# Fitting a nanobody to an Alistipes acetyltransferase

An exposed strand edge poses two chemical problems at once: its backbone offers hydrogen bonds that demand exact alignment, while the side chains around it form an uneven surface, partly oily and partly charged. The target here, a GNAT family acetyltransferase from Alistipes, presents such a site to a nanobody. All structures and binding effects are predictions from computer models, not measurements.

Target sequence: MVRQEALPAAEIYVIRDSGNGFAAFAGIGADRLEMLFVAPSARGKGLGRELVEHVAVHCGVRRVDVNEQNAQAAGFYARMGFRIVSRDALDPSGRPYPILHLER

Starting nanobody: EVQLLESGGGLVQPGGSLRLSCAASGRTSNIPLMGWFRQAPGKGREFVATITVEYGATYYGDSVKGRFTISRDNSKNTAYLQMNSLRAEDTAVYYCAAVRLTSSSYYLSKSYYYWGQGTQVTVSS

Predicted complex (target, then binder):
């Protein structure tokens, strides 16, 4: 039997909209939240929170990285129970955009 | 069904650039996400980049942030990956991927991928 794929950063959980698209999605890899998107028309309805809680509870996701300068995203994850565990002064490309490493 | 066709791979010197294209055909109305993954010899498939088809929001793997740019053609089901400042460790088969929405997933569900056949990128002097 050929394995479909290793558990990569490409697992996607989707909340559908009422049409032919999606309202929100979360992308995960191992125990890290890699992507979180909420469509502009669906914002303010708690979908980001719902996705994060789903993958944390059911998929074992406990880590997320956020740019230190993105205070809105950092605040969102703090409200979701993530806490800063470390900080890199440079981003993965070596640029001076500090990264906060959060865990819950 | 959806079919994905990659193009633009090849041999390039370190520090060089390549632009990959991925054209989606078939039943393309239910593709909210297109993206790229890569697989180097002896390694698992690694996330490279994704773009939301309708909204243009982009996401990148850590190893390519700042060097690669994903984009799309507004009038077509085509995603592009502009790869700059290429390094030997970028050598891999690059796969286009698209996320499929199913009619049975009304609220929250795990999605399935469609995959292209891959295009080889080799970064070597």

Numbering runs sequentially along each chain rather than by an antibody scheme, and residues belong to the nanobody unless marked as the target's. Each step is made on, and compared with, the best design so far, called the template.

## The CDR3 strand and the CDR2 patch

Step 1. What does S111V, in CDR3, do to the starting design?

Result: The change is predicted to stabilize the complex. Ser111 pairs its backbone with that of the target's Ile12. Valine keeps this hydrogen bond and adds side-chain contact with the target's Ile12 and Val14, while nearby Ser109 gains a hydrogen bond to the target's Arg16. A branched, nonpolar residue probably suits both the strand geometry and these oily neighbors. S111V enters the template.

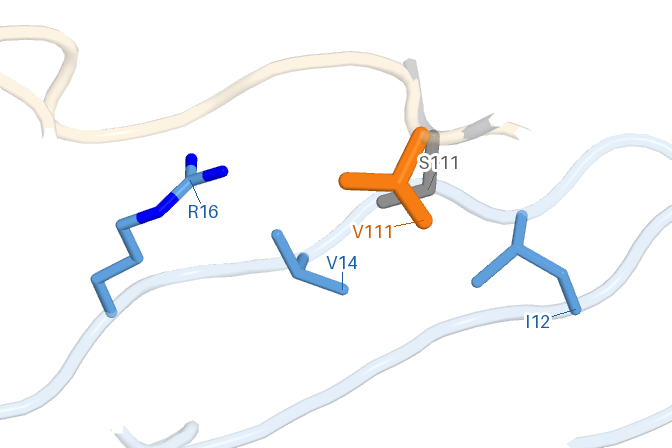
S111V beside the target's Ile12, Val14 and Arg16, with the old side chain in gray, the new one in orange and target residues in blue. Each close-up shows one of several predicted models, with close polar atoms joined by dashes; the text goes by what most predictions agree on, which may be fewer bonds.

Step 2. How does Y55L+K110W, spanning CDR2 and CDR3, fare?

Result: Predicted binding is much weaker, and the template stays. Tyr55 lies against the target's Phe22, Phe37, Ala39 and Pro40, while Lys110 rests on the target's Tyr13 and forms a salt bridge with its Glu11. The variant cannot be placed reliably, so its contacts are unknown. Losing the ring, the charge or both could be responsible.

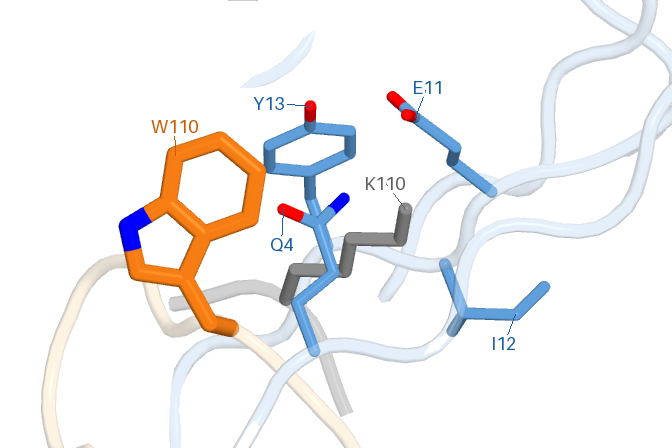
K110W with the target's Glu11, Ile12 and Tyr13.

Step 3. What follows from T52V+Y59S, both in CDR2?

Result: Predicted binding is stronger, and both changes are carried forward. Val52 keeps threonine's contacts with the target's Phe22 and Phe37 but leaves its Phe25. Ser59 still touches the target's Met35, without tyrosine's hydrogen bond to the backbone of target Leu36. The nanobody also shifts: Pro32 replaces Leu33 against the target's Phe25, and Phe47 meets the target's Glu34. Trading threonine's hydroxyl for a methyl may suit the aromatic patch, but neither change can be credited alone.

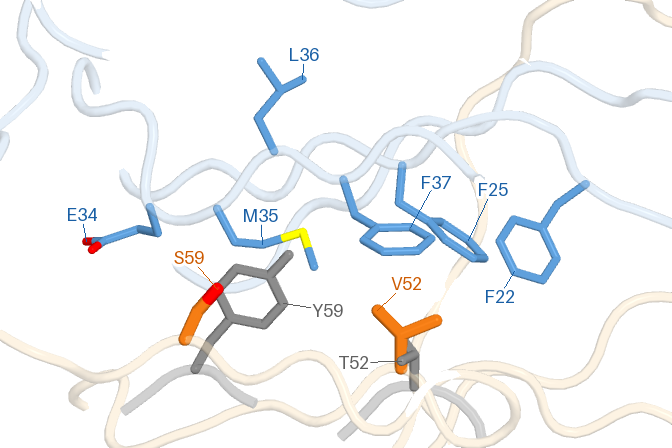
T52V+Y59S among the target's Phe22, Phe25, Met35, Leu36 and Phe37.

## Along CDR3 and across to CDR2

Step 4. What happens with L108E+S109R, at adjacent CDR3 positions?

Result: The pair is predicted to destabilize the complex severely and is dropped. Leu108 sits among the target's Ile15, Leu51 and His54, and Ser109 pairs backbones with the target's Val14. No dependable arrangement emerges for the variant. Burying glutamate in a largely nonpolar niche is a plausible cost, though the arginine may contribute too.

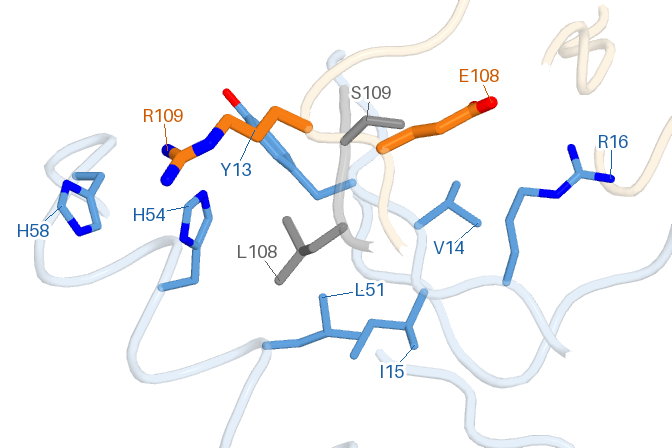
L108E+S109R near the target's Val14, Ile15, Leu51 and His54.

Step 5. How does the complex respond to S103T+Y113H, also in CDR3?

Result: Predicted binding is far weaker, so neither change is kept. Ser103 only grazes the target's Asn20, whereas Tyr113 covers the target's Ala10 and Ile12. The smaller, more polar histidine may cover that surface poorly, but the variant's position is uncertain and the two effects cannot be separated.

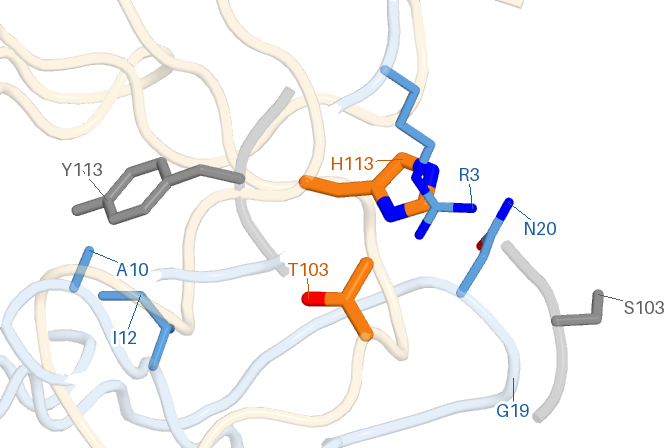
S103T+Y113H laid onto the earlier design's pose, with the target's Ala10, Ile12 and Asn20.

Step 6. What comes of Y55S+L101P, in CDR2 and CDR3?

Result: A large destabilization is predicted, and the template is unchanged. Serine removes the ring that spans the target's Phe22, Phe37, Ala39 and Pro40. Leu101 only brushes the target, but proline there could distort CDR3 by restricting its backbone. Both explanations are tentative, since the model finds no trustworthy placement.

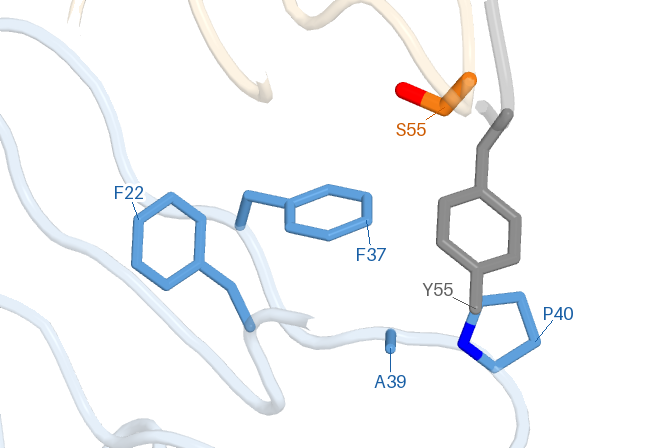
Y55S facing the target's Phe22, Phe37, Ala39 and Pro40.

Step 7. What is the effect of S59Y+Y113W, in the same two loops?

Result: Together they are predicted to stabilize the complex, and both join the template. The restored Tyr59 stays on the target's Met35 and regains its hydrogen bond to the backbone of target Leu36. Trp113 keeps contact with the target's Ile12 and hydrogen-bonds to the backbone of target Ala10, a residue that tyrosine simply leaned on. Elsewhere, Leu33 returns to the target's Phe25, and Asp62 gains a salt bridge with the target's Arg32. Both new side chains combine a broad ring with a hydrogen-bond donor, which may explain the gain, though their shares are unknown.

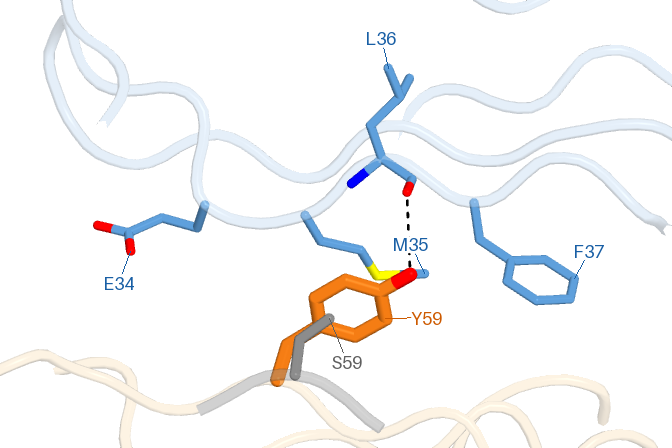
S59Y alongside the target's Glu34, Met35, Leu36 and Phe37.

Step 8. What does L108A do on its own in CDR3?

Result: Predicted binding is weaker, so leucine stays. Leu108 fits between the target's strand residue Ile15 and its helix residues Leu51 and His54, which alanine hardly reaches. Farther away, Phe47 moves from the target's Glu34 to its Ala9. The niche appears to reward nonpolar bulk, a reading that also fits the glutamate variant in step 4.

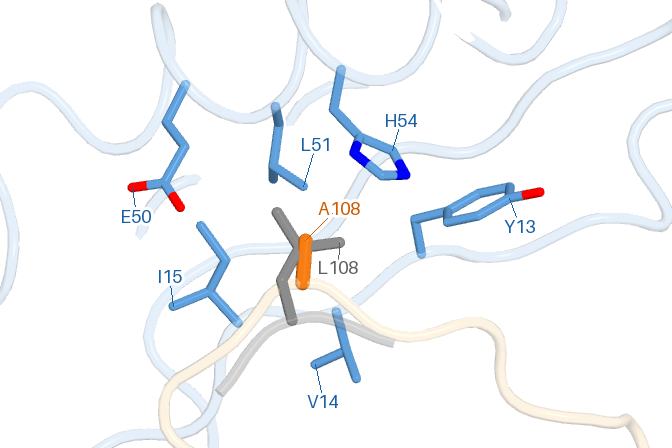
L108A with the target's Ile15, Leu51 and His54.

Step 9. How does V111S+W113F, near the end of CDR3, compare?

Result: This pair is predicted to destabilize the complex greatly and is set aside. Ser111 retains the backbone bond to the target's Ile12 but gives up valine's side-chain contacts with that residue and target Val14. Phe113 touches the target's Ala10 and Ile12, yet its ring cannot donate tryptophan's hydrogen bond. Step 1 suggests that losing valine accounts for some of the cost.

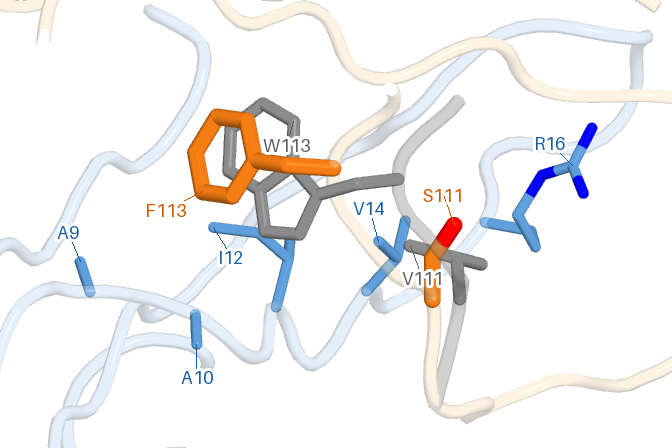
V111S+W113F along the target's Ala10, Ile12 and Val14.

## The CDR1 rim and the contacts around Tyr59

Step 10. What difference does N30Y make in CDR1?

Result: Predicted binding is essentially unchanged, and the template keeps asparagine. Asn30 hydrogen-bonds to the backbone of the target's Asn20, while tyrosine instead lies on the target's Gly21 and Phe22. One kind of contact may simply offset the other. A few additions elsewhere, including a backbone hydrogen bond from Tyr106 to the target's Arg16, bring no clear net benefit.

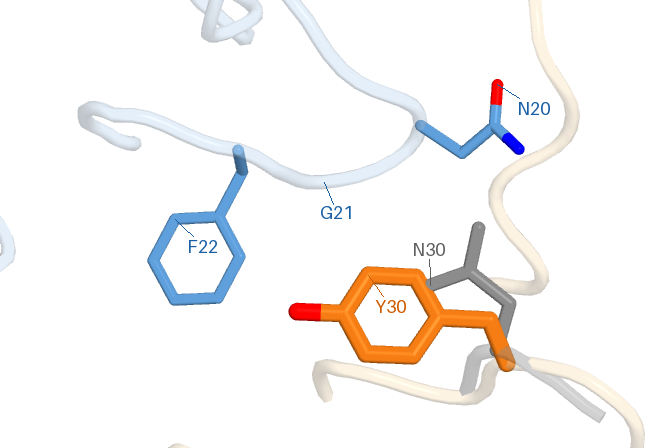
N30Y beside the target's Asn20, Gly21 and Phe22.

Step 11. Where does Y59K+S109A, in CDR2 and CDR3, lead?

Result: Much weaker binding is predicted, and the pair is discarded. In the template, Tyr59 touches the target's Met35 and bonds to the backbone of its Leu36, while Ser109 bonds to the target's Val14 backbone and Arg16. The changes remove two hydroxyls and introduce a charge near the target's methionine. Any of these could matter, but the variant's pose is too uncertain to tell.

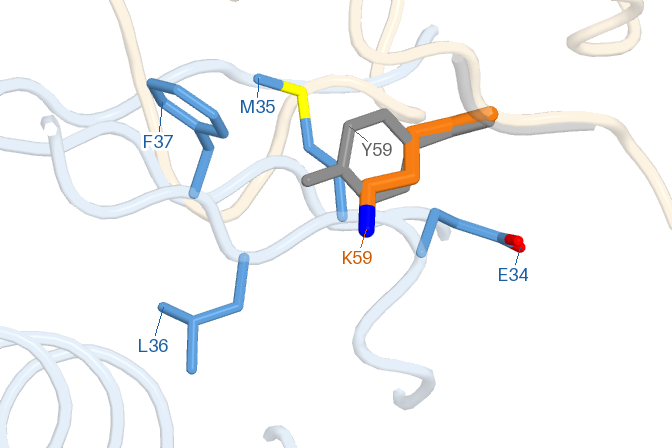
Y59K laid onto the earlier design's pose, near the target's Glu34, Met35, Leu36 and Phe37.

Step 12. What happens when CDR2 takes Y55S+Y59E?

Result: The complex is predicted to be strongly destabilized, so the template stands. Ser55 holds no consistent contact where tyrosine covered the aromatic patch. Glu59 touches the target's Phe37 in place of its Met35 and Leu36. The whole nanobody shifts, and CDR1 loses contacts with the target's Asn20, Phe25 and Ile12, although Leu33 picks up the target's Phe22. One or both tyrosines probably help set the binding orientation.

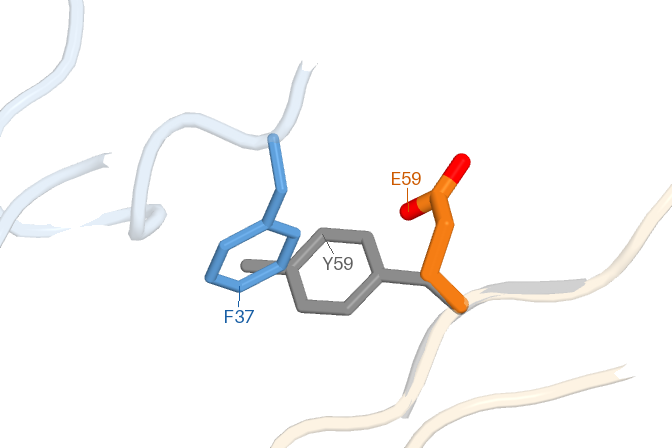
Y59E near the target's Phe37, with the old binder laid onto the new pose.

## Side chains over the target's sheet

Step 13. How does V111W play out in the CDR3 strand?

Result: Predicted binding is weaker, and valine is retained. Tryptophan preserves the backbone bond and the contacts with the target's Ile12 and Val14, and extends to its Phe22 and Phe25. Meanwhile Asn30, Pro32 and Leu33 lose their respective contacts with the target's Asn20, Phe25 and Met35, although other nanobody residues pick up the last two. The large ring may crowd CDR1. Taken with step 1, this points to a position suited to modest nonpolar bulk.

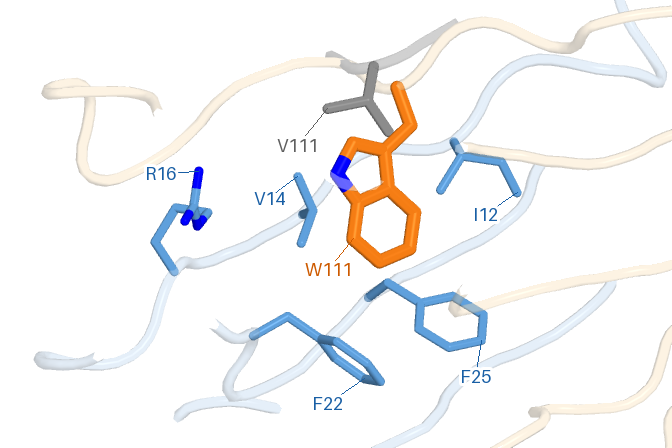
V111W among the target's Ile12, Val14, Phe22 and Phe25.

Step 14. What does L101R+S109H do in CDR3?

Result: The changes are predicted to destabilize the complex and are not adopted. Where leucine made only glancing contact, Arg101 lies against the target's Asn20 and Gly21 and bonds to the former's backbone, a bond that Asn30 loses. His109 keeps the backbone pairing with the target's Val14 and leans on that residue, but lacks serine's bond to the target's Arg16. Pro32 and Leu33 also lose contacts, so the new interactions may not repay those they displace.

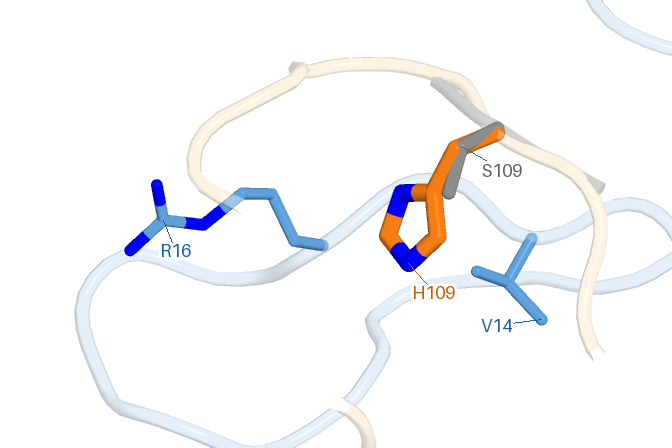
S109H next to the target's Val14 and Arg16.

Step 15. How does T50F+Y55F, within CDR2, turn out?

Result: Weaker binding is predicted, leaving the template as it is. Thr50 scarcely reaches the target's Met35, whereas Phe50 contacts both that residue and the target's Ile12. Phe55 keeps tyrosine's partners, and Leu33 loses the target's Phe25 as Arg45 gains the target's Leu7. These contacts do not clearly explain the decline.

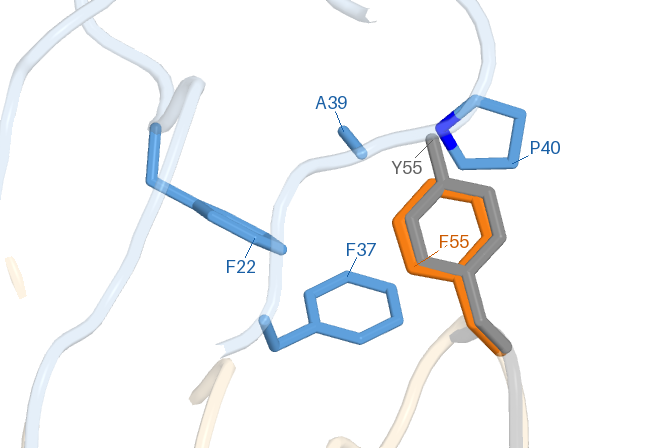
Y55F against the target's Phe22, Phe37, Ala39 and Pro40.

Step 16. What is the outcome of V52W+Y59V, also in CDR2?

Result: The pair is predicted to destabilize the complex and is left out. Trp52 stays on the target's Phe37 but exchanges its Phe22 for its Phe25 and Ala39, and Tyr55 loses the target's Phe22 as well. Val59 touches the target's Met35 without bonding to its Leu36. Crowding at position 52, the missing hydrogen bond or both may be responsible.

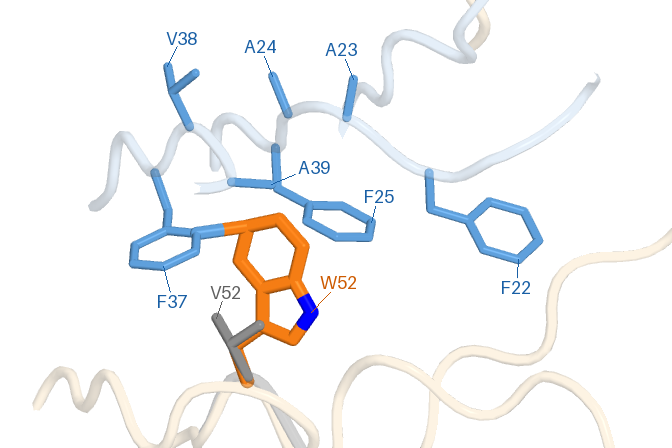
V52W with the target's Phe22, Phe25, Phe37 and Ala39.

## The whole interface

The best design is the template from step 7, whose interface is modelled with confidence and whose predicted binding is much stronger than the starting nanobody's. It carries T52V+S111V+Y113W, with position 59 back at its original tyrosine.

Final nanobody: EVQLLESGGGLVQPGGSLRLSCAASGRTSNIPLMGWFRQAPGKGREFVATIVVEYGATYYGDSVKGRFTISRDNSKNTAYLQMNSLRAEDTAVYYCAAVRLTSSSYYLSKVYWYWGQGTQVTVSS

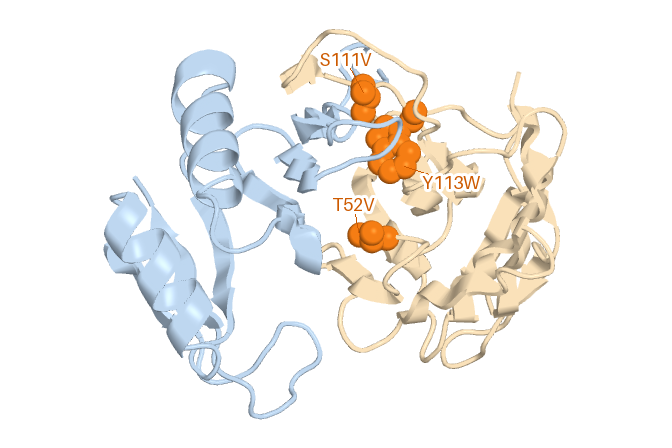
The final complex, with the target in pale blue, the nanobody in pale orange and side chains that differ from the start as orange spheres.

The predictions favor a CDR3 that pairs with the target's strand, joining the backbones of Tyr107, Ser109 and Val111 to the target's Arg16, Val14 and Ile12. Single changes give the clearest preferences: compact, nonpolar valine over serine or tryptophan at 111, and leucine over alanine at 108. Paired changes suggest, less firmly, a small hydrogen-bonding residue at 109, a positive charge at 110 facing the target's Glu11, and tryptophan at 113.

In CDR2, the favored combination sets Val52 and an aromatic Tyr55 against the target's Phe22 and Phe37. Tyr59 reaches the backbone of target Leu36, although serine is also tolerated there alongside Val52. Position 30 in CDR1 accepts either asparagine or tyrosine.

The predictions argue against shrinking Leu108 and against extra bulk that displaces neighboring contacts. Removing the ring at 55, placing a charge at 59 or 108, and putting proline at 101 also look unfavorable, though each appears only with a second change. Overall, the models favor intact strand pairing, flanked by side chains sized to the target's nonpolar patches.